The binder covers a mostly helical surface of structural protein P5 from Porphyromonas. One helix presents a row of polar and charged side chains, while neighbouring helices and loops add a more hydrophobic patch. The binder is an antibody Fv, made of one heavy-chain and one light-chain variable domain.

Target sequence: MTQPRGLRNNNPLNIRRTQSKWLGEVDSLKGQRDTAFCQFSSLVYGYRAAGKLLQTYQKKYKLYVLSQIIGRWAPPSENNTRAYADRVATQMTQELGEPISVASLLDVCKDKETLCALLVSMHLVENGQFPSALELNAINQAVAMLCRG

Starting design: VH: EVQLVQSGAEVKKPGASVKVSCKASGYSLLQSTIHWVRQAPGQGLEWIGGILVYLDKPKYRQKFQGRVTMTADTSTSTVYMELSSLRSEDTAVYYCARQNLVFSGDRLTYFLDVWGQGTLVTVSS VL: DVQVTQSPSSLSASVGDRVTITCRSSQSIDYSDGNSFYSWYLHKPGKAPQLLIYEITNRASGVPDRFSGSGSGTDFTLTISSLQPEDFATYYCMQLRGITLTFGQGTKVEIK

The predicted pose of the binder on its target:
Amino acid sequence: MTQPRGLRNNNPLNIRRTQSKWLGEVDSLKGQRDTAFCQFSSLVYGYRAAGKLLQTYQKKYKLYVLSQIIGRWAPPSENNTRAYADRVATQMTQELGEPISVASLLDVCKDKETLCALLVSMHLVENGQFPSALELNAINQAVAMLCRG
Amino acid sequence: EVQLVQSGAEVKKPGASVKVSCKASGYSLLQSTIHWVRQAPGQGLEWIGGILVYLDKPKYRQKFQGRVTMTADTSTSTVYMELSSLRSEDTAVYYCARQNLVFSGDRLTYFLDVWGQGTLVTVSS
Amino acid sequence: DVQVTQSPSSLSASVGDRVTITCRSSQSIDYSDGNSFYSWYLHKPGKAPQLLIYEITNRASGVPDRFSGSGSGTDFTLTISSLQPEDFATYYCMQLRGITLTFGQGTKVEIK
């Protein structure tokens, strides 16, 4: 069974390495180093890093619109950004039970349900499969860590 | 093999309640939405509601609001539909069905790919 | 407030005939709102419904080539190119929007 790269790295949303290290970021997992993408000691830390980055988009760059959030996460120079944003909007509509479009305004800093739905939807697009039970639990834990302040 | 297996037929009197179970196997119940659909004699298929299992979040057709409750028990991989204040018009075969998804080109798409065998509920005096 | 209406309500045909069933949505099926999905189901007495076509044109796994779907504007159709004895059933279109489902009224196909 082939596991997606992000899942092997405990980095389900595929955050790239920088000079700064995230909480829970490690140099390698099981003797295997990914030089381009972060690796985390657990899934919870991987989702937390992704959630924190999304909150930073809102706090620092005032990115509230779904298409703008995805445009920064998955730029057109490297991705099919329109398909990514459309797929996320479609899946978030399922999760929130209300229409979400690429033009929708999201509050990922104050609305736990919205942040959770966004992480689940981005996981689906990044990994090509819906999160497992363990991954869903890790998302909930990560959101709890981010929203305690 | 993915399967949905439902509880057996029920006979009820008007005013009673019925609780139908739908047990999933071959996949994780948390990964799906489960819908309930019924067919009364001589009628077409009628959506009752659905439950997004991992959020424990049901949505009901307005016609059934206040009479239906959908729940999930992930420890037993089972969803339930309870219909109260039964009337003769509620006599029907009740189906559960899994909503699944695929990537189709640049889009996600959704459909009902696996159905339970059906549960006949008869409401008679 | 989207409705789907299906026609005809019933039809009789012979083995080998081409059969066409139409559903009409109150909203355009071509409009890219990203939230509406269309599929076709077969239902035989005493059996569970079975998925035939999803996203208007795609055959589900194991569905014979004689079944095809098409559509544009507000209309989408199911076509059986050469009716077989086992195609004796009631056919339903369905719209999924959000987590809300809407079924057409059904088309009963009877073999002469």

All structures and effects on binding described here are computed predictions, plausible but unmeasured. Residues are numbered sequentially along each chain, without an antibody numbering scheme. Each variant is compared with its parent, the best design up to that point.

## Light-chain D30S/F37Y

Does light-chain D30S/F37Y reduce affinity for the target? No, predicted affinity seems steady. Light-chain position 30 has no lasting contact with the target as either aspartate or serine. Light-chain F37 rests against target T90, whereas the tyrosine only grazes it. Loosening this contact appears to cost little, and the starting design remains the parent.

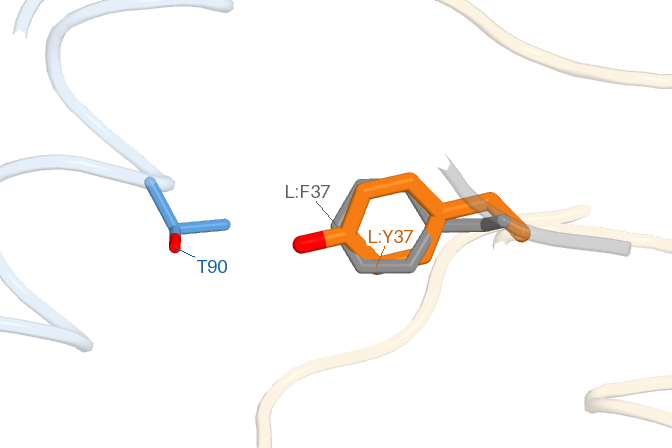
Light-chain F37Y beside target T90, with the old side chain in gray, the new one in orange and the target in blue. Here and below, any dashes link polar atoms that lie close in one sampled model; the discussion ignores those that don't recur across predictions.

## Heavy-chain L52I/L108G

Which way does affinity move with heavy-chain L52I/L108G? Sharply downward in the prediction, so the parent stays. In the parent, heavy-chain L52 lies against target E95, and heavy-chain L108 spans target R87, T90 and L124. The variant cannot be placed reliably on the target. Glycine removes a whole hydrophobic side chain and makes CDR-H3 more flexible, a plausible cause, though this pair alone cannot separate the two substitutions.

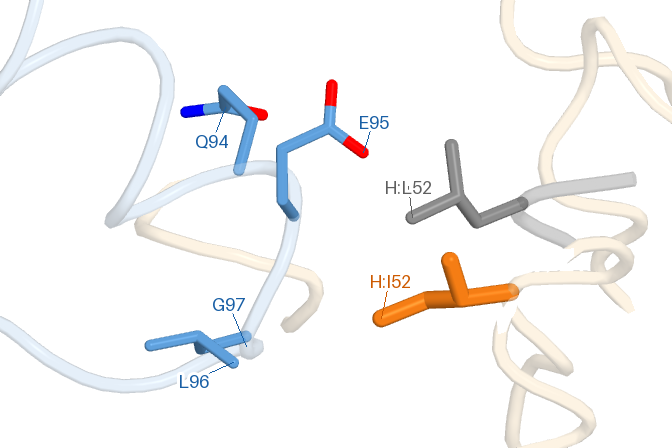
Heavy-chain L52I near target Q94, E95, L96 and G97.

## Heavy-chain F103M

Does heavy-chain F103M gain or lose affinity relative to the parent? Neither; modelled affinity is conserved. Methionine meets the same target residues as phenylalanine, namely R87, L124, V125 and G128, suggesting that a flexible hydrophobic chain can stand in for the ring. Nearby, heavy-chain D106 loses its contacts with target A83 and R87. The substitution is not kept.

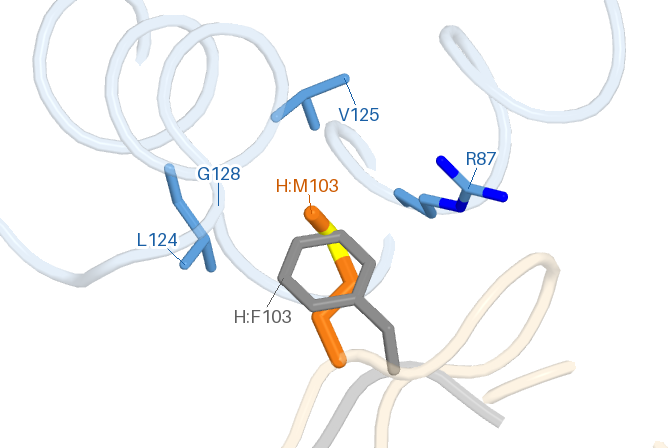
Heavy-chain F103M among target R87, L124, V125 and G128.

## Heavy-chain G105Q with light-chain L96T

Is heavy-chain G105Q with light-chain L96T beneficial, detrimental or neutral? It is predicted to be strongly detrimental and is set aside. The backbone of heavy-chain G105 hydrogen-bonds to target R87 in the parent, while light-chain L96 just brushes target Q94. No dependable bound structure emerges for the variant. The heavy-chain loop may need the backbone freedom of glycine, or the light-chain leucine may support its surroundings.

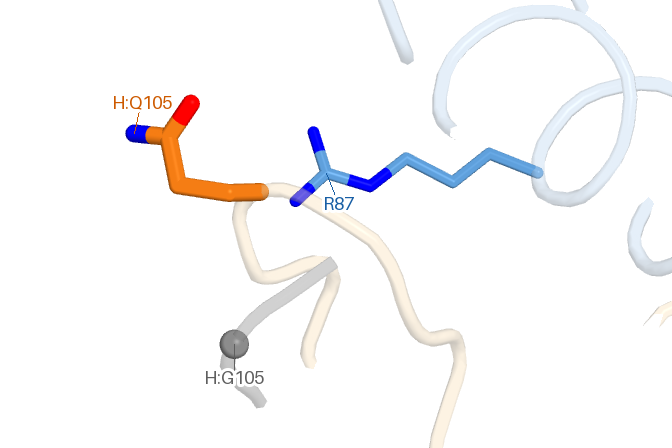
Heavy-chain G105Q beside target R87, with the variant laid onto the parent's pose.

## Heavy-chain K57G with light-chain G98T

Is heavy-chain K57G with light-chain G98T worth making? Probably not; binding is predicted to fall steeply, and the parent stands. Heavy-chain K57 forms a salt bridge with target E113 and a hydrogen bond to the backbone of target L96. Light-chain G98 bonds through its backbone to target Q94. Glycine cannot supply the lysine's charge, and branched threonine may strain CDR-L3, but the variant's binding position is too uncertain to confirm either idea.

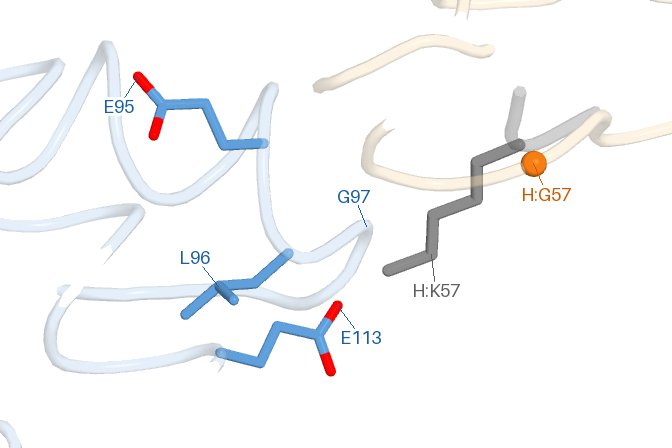
Heavy-chain K57G overlaid on the parent's pose, near target E95, L96, G97 and E113.

## Light-chain G98A/I99N

Does light-chain G98A/I99N weaken binding? No, predicted affinity increases, and this variant becomes the parent. Light-chain position 98 trades its backbone hydrogen bond to target Q94 for contact with target E98. At light-chain position 99, isoleucine simply leans on target Q94, whereas asparagine keeps that contact and adds hydrogen bonding. A better polar match around the glutamine may explain the gain, although the credit belongs to the pair.

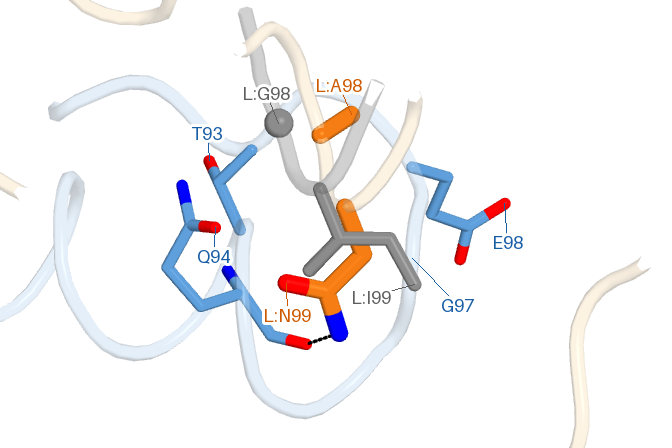
Light-chain G98A/I99N beside target T93, Q94, G97 and E98.

## Heavy-chain Y54I with light-chain G34Q

Where does affinity go with heavy-chain Y54I and light-chain G34Q? Downward, as modelled, so neither is kept. Heavy-chain Y54 hydrogen-bonds to target E95 while nestling against target E95, V120 and L136. Isoleucine touches only target P131 and L136 and has no hydroxyl to offer. Light-chain position 34 skims target T90 before and after. Losing tyrosine's combined polar and hydrophobic role is therefore the likelier explanation, though it is not tested alone.

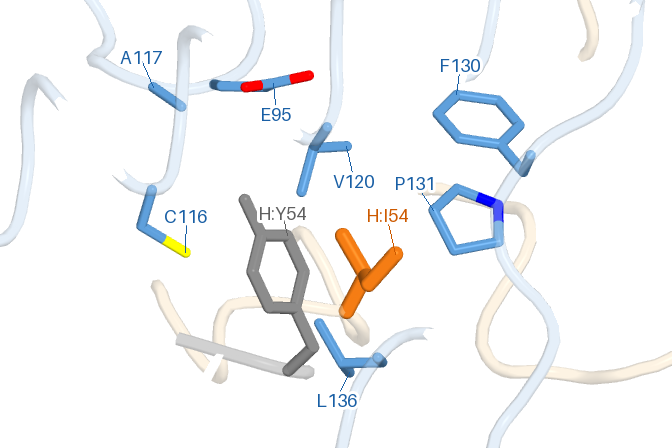
Heavy-chain Y54I amid target residues including E95, V120, P131 and L136.

## Heavy-chain L52I

Does heavy-chain L52I by itself gain or lose affinity? Neither; computed affinity is about the same, and the parent is retained. Both isomers sit against target E95, so moving the branch point changes little. Although the parent now differs slightly, this points to L108G as the main source of the large loss with heavy-chain L52I/L108G.

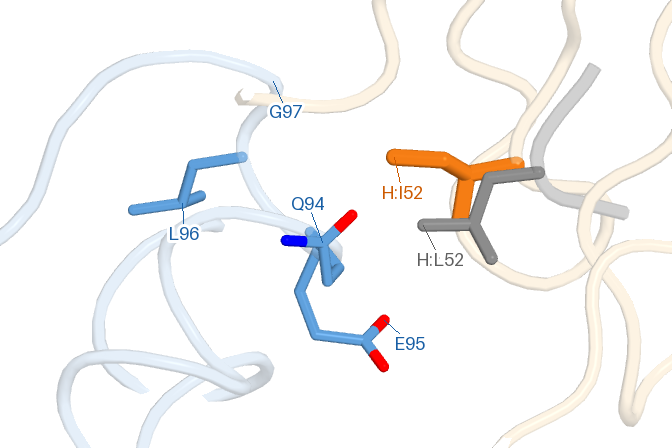
Heavy-chain L52I alongside the target stretch from Q94 to G97.

## Heavy-chain K57Y/L108H

Would you call heavy-chain K57Y/L108H beneficial, detrimental or neutral? Detrimental, with a large predicted loss, so it goes no further. The parent's heavy-chain K57 pairs with target E113, and its L108 fits against target R87, T90, Q91 and L124. The variant has no trustworthy placement. Tyrosine removes a complementary charge, while histidine puts a polar ring where an aliphatic chain sat, and either could be responsible.

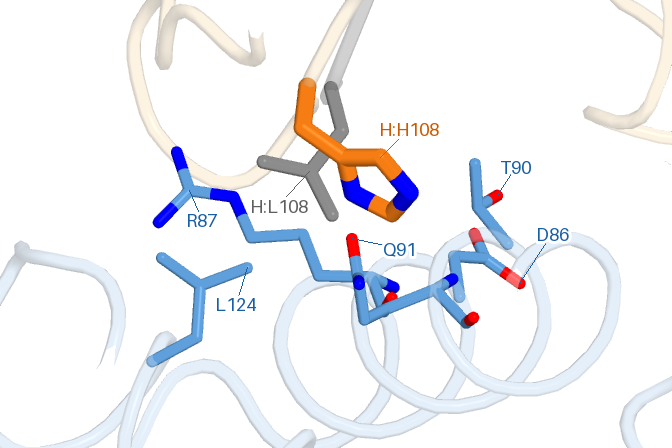
Heavy-chain L108H superimposed on the parent's pose, with target D86, R87, T90, Q91 and L124.

## Heavy-chain Q31L

Is heavy-chain Q31L worth adopting? Probably not; a large drop in binding is predicted, and glutamine stays. Heavy-chain Q31 contacts target F130 and S132 and hydrogen-bonds to the backbone of target P131. Leucine retains only the contact with target S132. It is similar in size but lacks the amide, which suggests that this target loop needs a polar partner for its backbone.

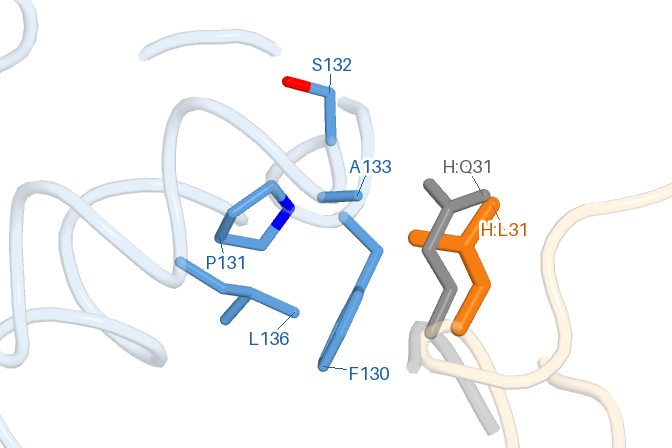
Heavy-chain Q31L near target F130, P131, S132, A133 and L136.

## Heavy-chain L30F

Does heavy-chain L30F lower affinity? No, it seems steady in the prediction. Leucine touches target A133, and the larger phenylalanine also reaches target L136 and N137. The contacts do not explain why that extra coverage brings no clear gain. The parent keeps its leucine.

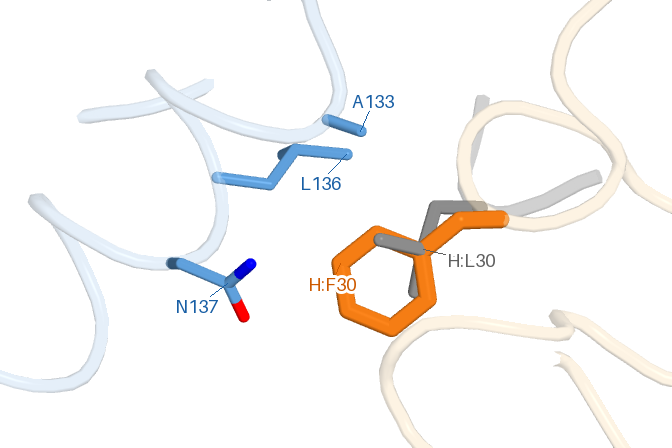
Heavy-chain L30F beside target A133, L136 and N137.

## Heavy-chain T33I with light-chain N99M

In which direction does affinity move with heavy-chain T33I and light-chain N99M? Upward, by prediction, and both are carried forward. Heavy-chain T33 has no consistent target contact, but isoleucine reaches target Q94. Light-chain M99 gives up the asparagine's hydrogen bonds to target Q94 and settles against target G97.

Elsewhere, heavy-chain D106 gains a salt bridge with target R87, while heavy-chain K57 and G105 lose hydrogen bonds. New nonpolar packing and the charge pair may outweigh the lost bonds, but neither substitution can be credited alone.

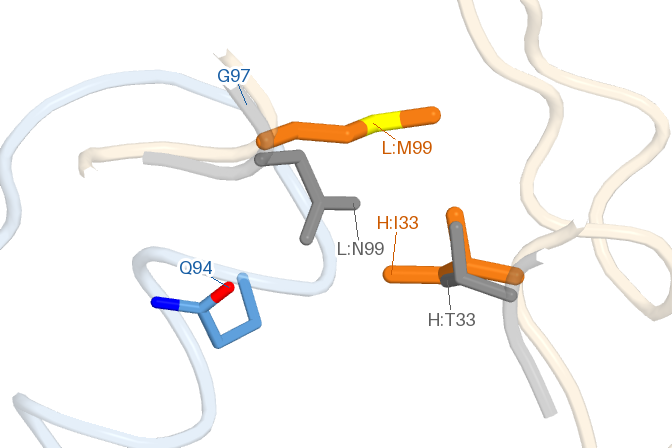
Heavy-chain T33I and light-chain N99M with target Q94 and G97.

## Heavy-chain F103M in the current parent

Does heavy-chain F103M gain or lose affinity in this background? Neither; predicted affinity is again conserved. Methionine keeps the ring's contacts with target L124 and G128 but this time misses target R87, and heavy-chain D106 also loses its bonds to that arginine. Those particular interactions thus appear dispensable. Phenylalanine remains in the parent.

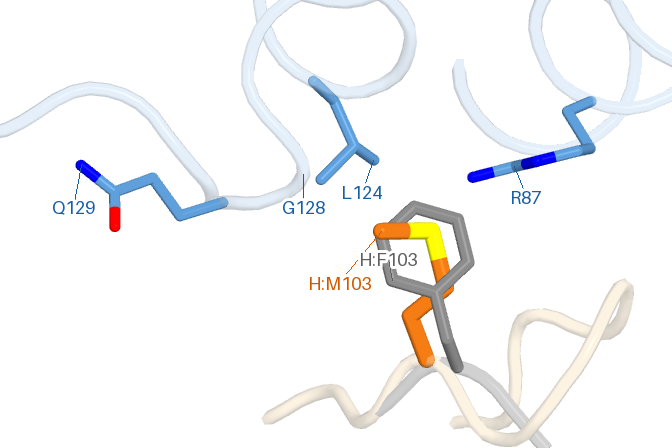
Heavy-chain F103M with target R87, L124, G128 and Q129.

## Heavy-chain Y110T with light-chain M99H

Is heavy-chain Y110T with light-chain M99H helpful, harmful or neutral? Very harmful to modelled binding, so the parent is unchanged. Heavy-chain Y110 lies across target T90 and Q94 and hydrogen-bonds to target Q91, while the much shorter threonine makes no stable contact. Light-chain H99 still touches target G97 and adds a hydrogen bond to the backbone of target Q94. The missing tyrosine is the more plausible cause, though histidine may contribute.

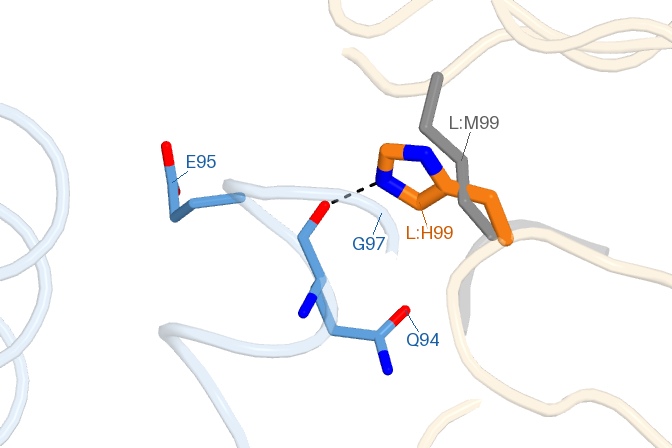
Light-chain M99H near target Q94, E95 and G97.

## Heavy-chain L52T

Is heavy-chain L52T worth a try? Probably, yes. A gain in binding is predicted, and the variant becomes the parent. Threonine preserves leucine's contact with target E95 and adds a hydrogen bond to that residue's backbone. Isoleucine, which branches at the same carbon, brings no gain in an earlier parent, so the hydroxyl is the likely advantage. Shifts nearby may also help, as heavy-chain L55 now meets target E95 too.

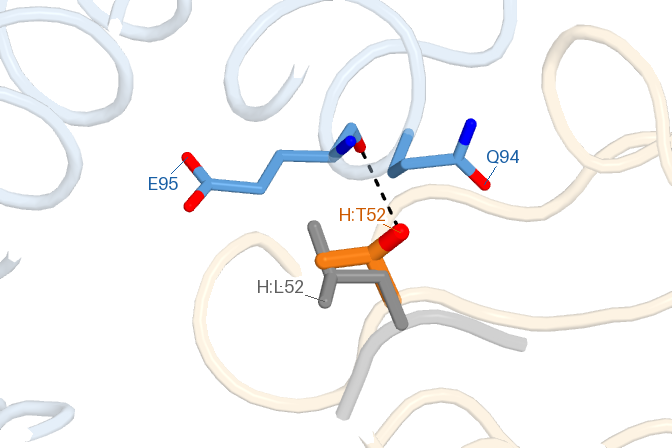
Heavy-chain L52T beside target Q94 and E95.

## Heavy-chain L30Y

Does heavy-chain L30Y cost the binder affinity? No, computed affinity holds about level, and the substitution is not carried forward. Tyrosine keeps leucine's contacts with target A133 and L136, extends to target N137 and hydrogen-bonds to target N140. As with phenylalanine, added contact brings no clear benefit, perhaps because a bond at the edge of the site merely replaces one with water.

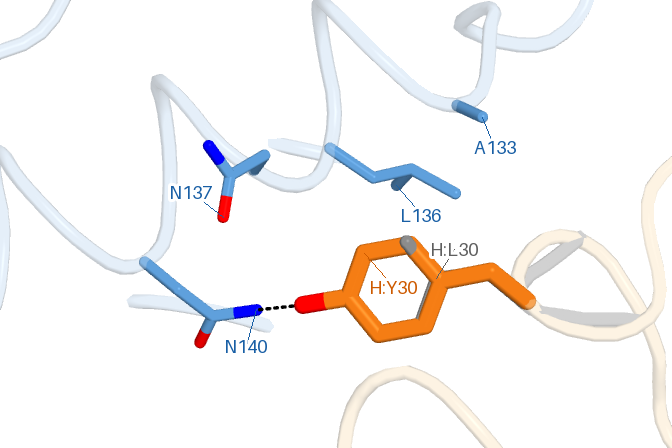
Heavy-chain L30Y with target A133, L136, N137 and N140.

## What the target asks of a binder

The best design overall carries heavy-chain T33I/L52T and light-chain G98A/I99M, and it is predicted to bind far better than the starting design.

Final design: VH: EVQLVQSGAEVKKPGASVKVSCKASGYSLLQSIIHWVRQAPGQGLEWIGGITVYLDKPKYRQKFQGRVTMTADTSTSTVYMELSSLRSEDTAVYYCARQNLVFSGDRLTYFLDVWGQGTLVTVSS VL: DVQVTQSPSSLSASVGDRVTITCRSSQSIDYSDGNSFYSWYLHKPGKAPQLLIYEITNRASGVPDRFSGSGSGTDFTLTISSLQPEDFATYYCMQLRAMTLTFGQGTKVEIK

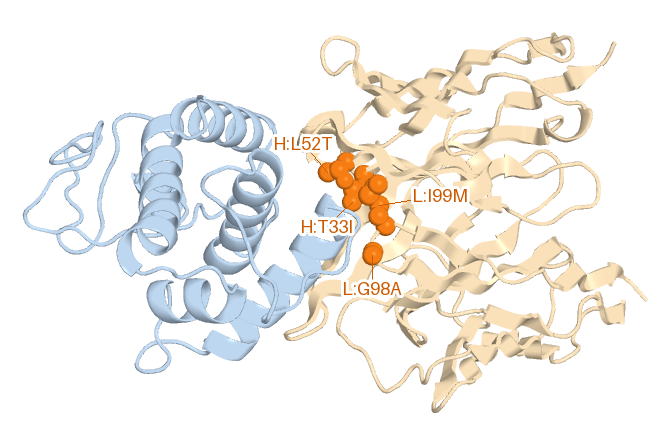
The whole final complex, with the target in pale blue, the binder in pale orange and side chains that differ from the start as orange spheres.

The predictions favor close coverage of the target helix running through R87 to L96. Heavy-chain L108 supplies an aliphatic chain between target R87 and L124, and heavy-chain Y110 offers a ring and a hydrogen bond around target T90, Q91 and Q94. Near the helix's end and the following loop, they favor a small hydroxyl side chain at heavy-chain 52, along with nonpolar heavy-chain I33 and light-chain A98 and M99, whose benefits are seen only in paired substitutions.

Across the rest of the site, the favored side chains offer well-placed polar groups: an amide at heavy-chain 31 for the backbone of target P131, a tyrosine at heavy-chain 54 for target E95 and the adjacent hydrophobic patch, and a positive charge at heavy-chain 57 for target E113. Heavy-chain 30 accepts aromatic rings and heavy-chain 103 accepts methionine, without improvement.

The clearest things to avoid are replacing the amide of heavy-chain Q31 with a hydrophobic group and stripping away the side chain of heavy-chain L108. On the less direct evidence of paired substitutions, the predictions also favor keeping heavy-chain Y54, K57, G105 and Y110 as they are.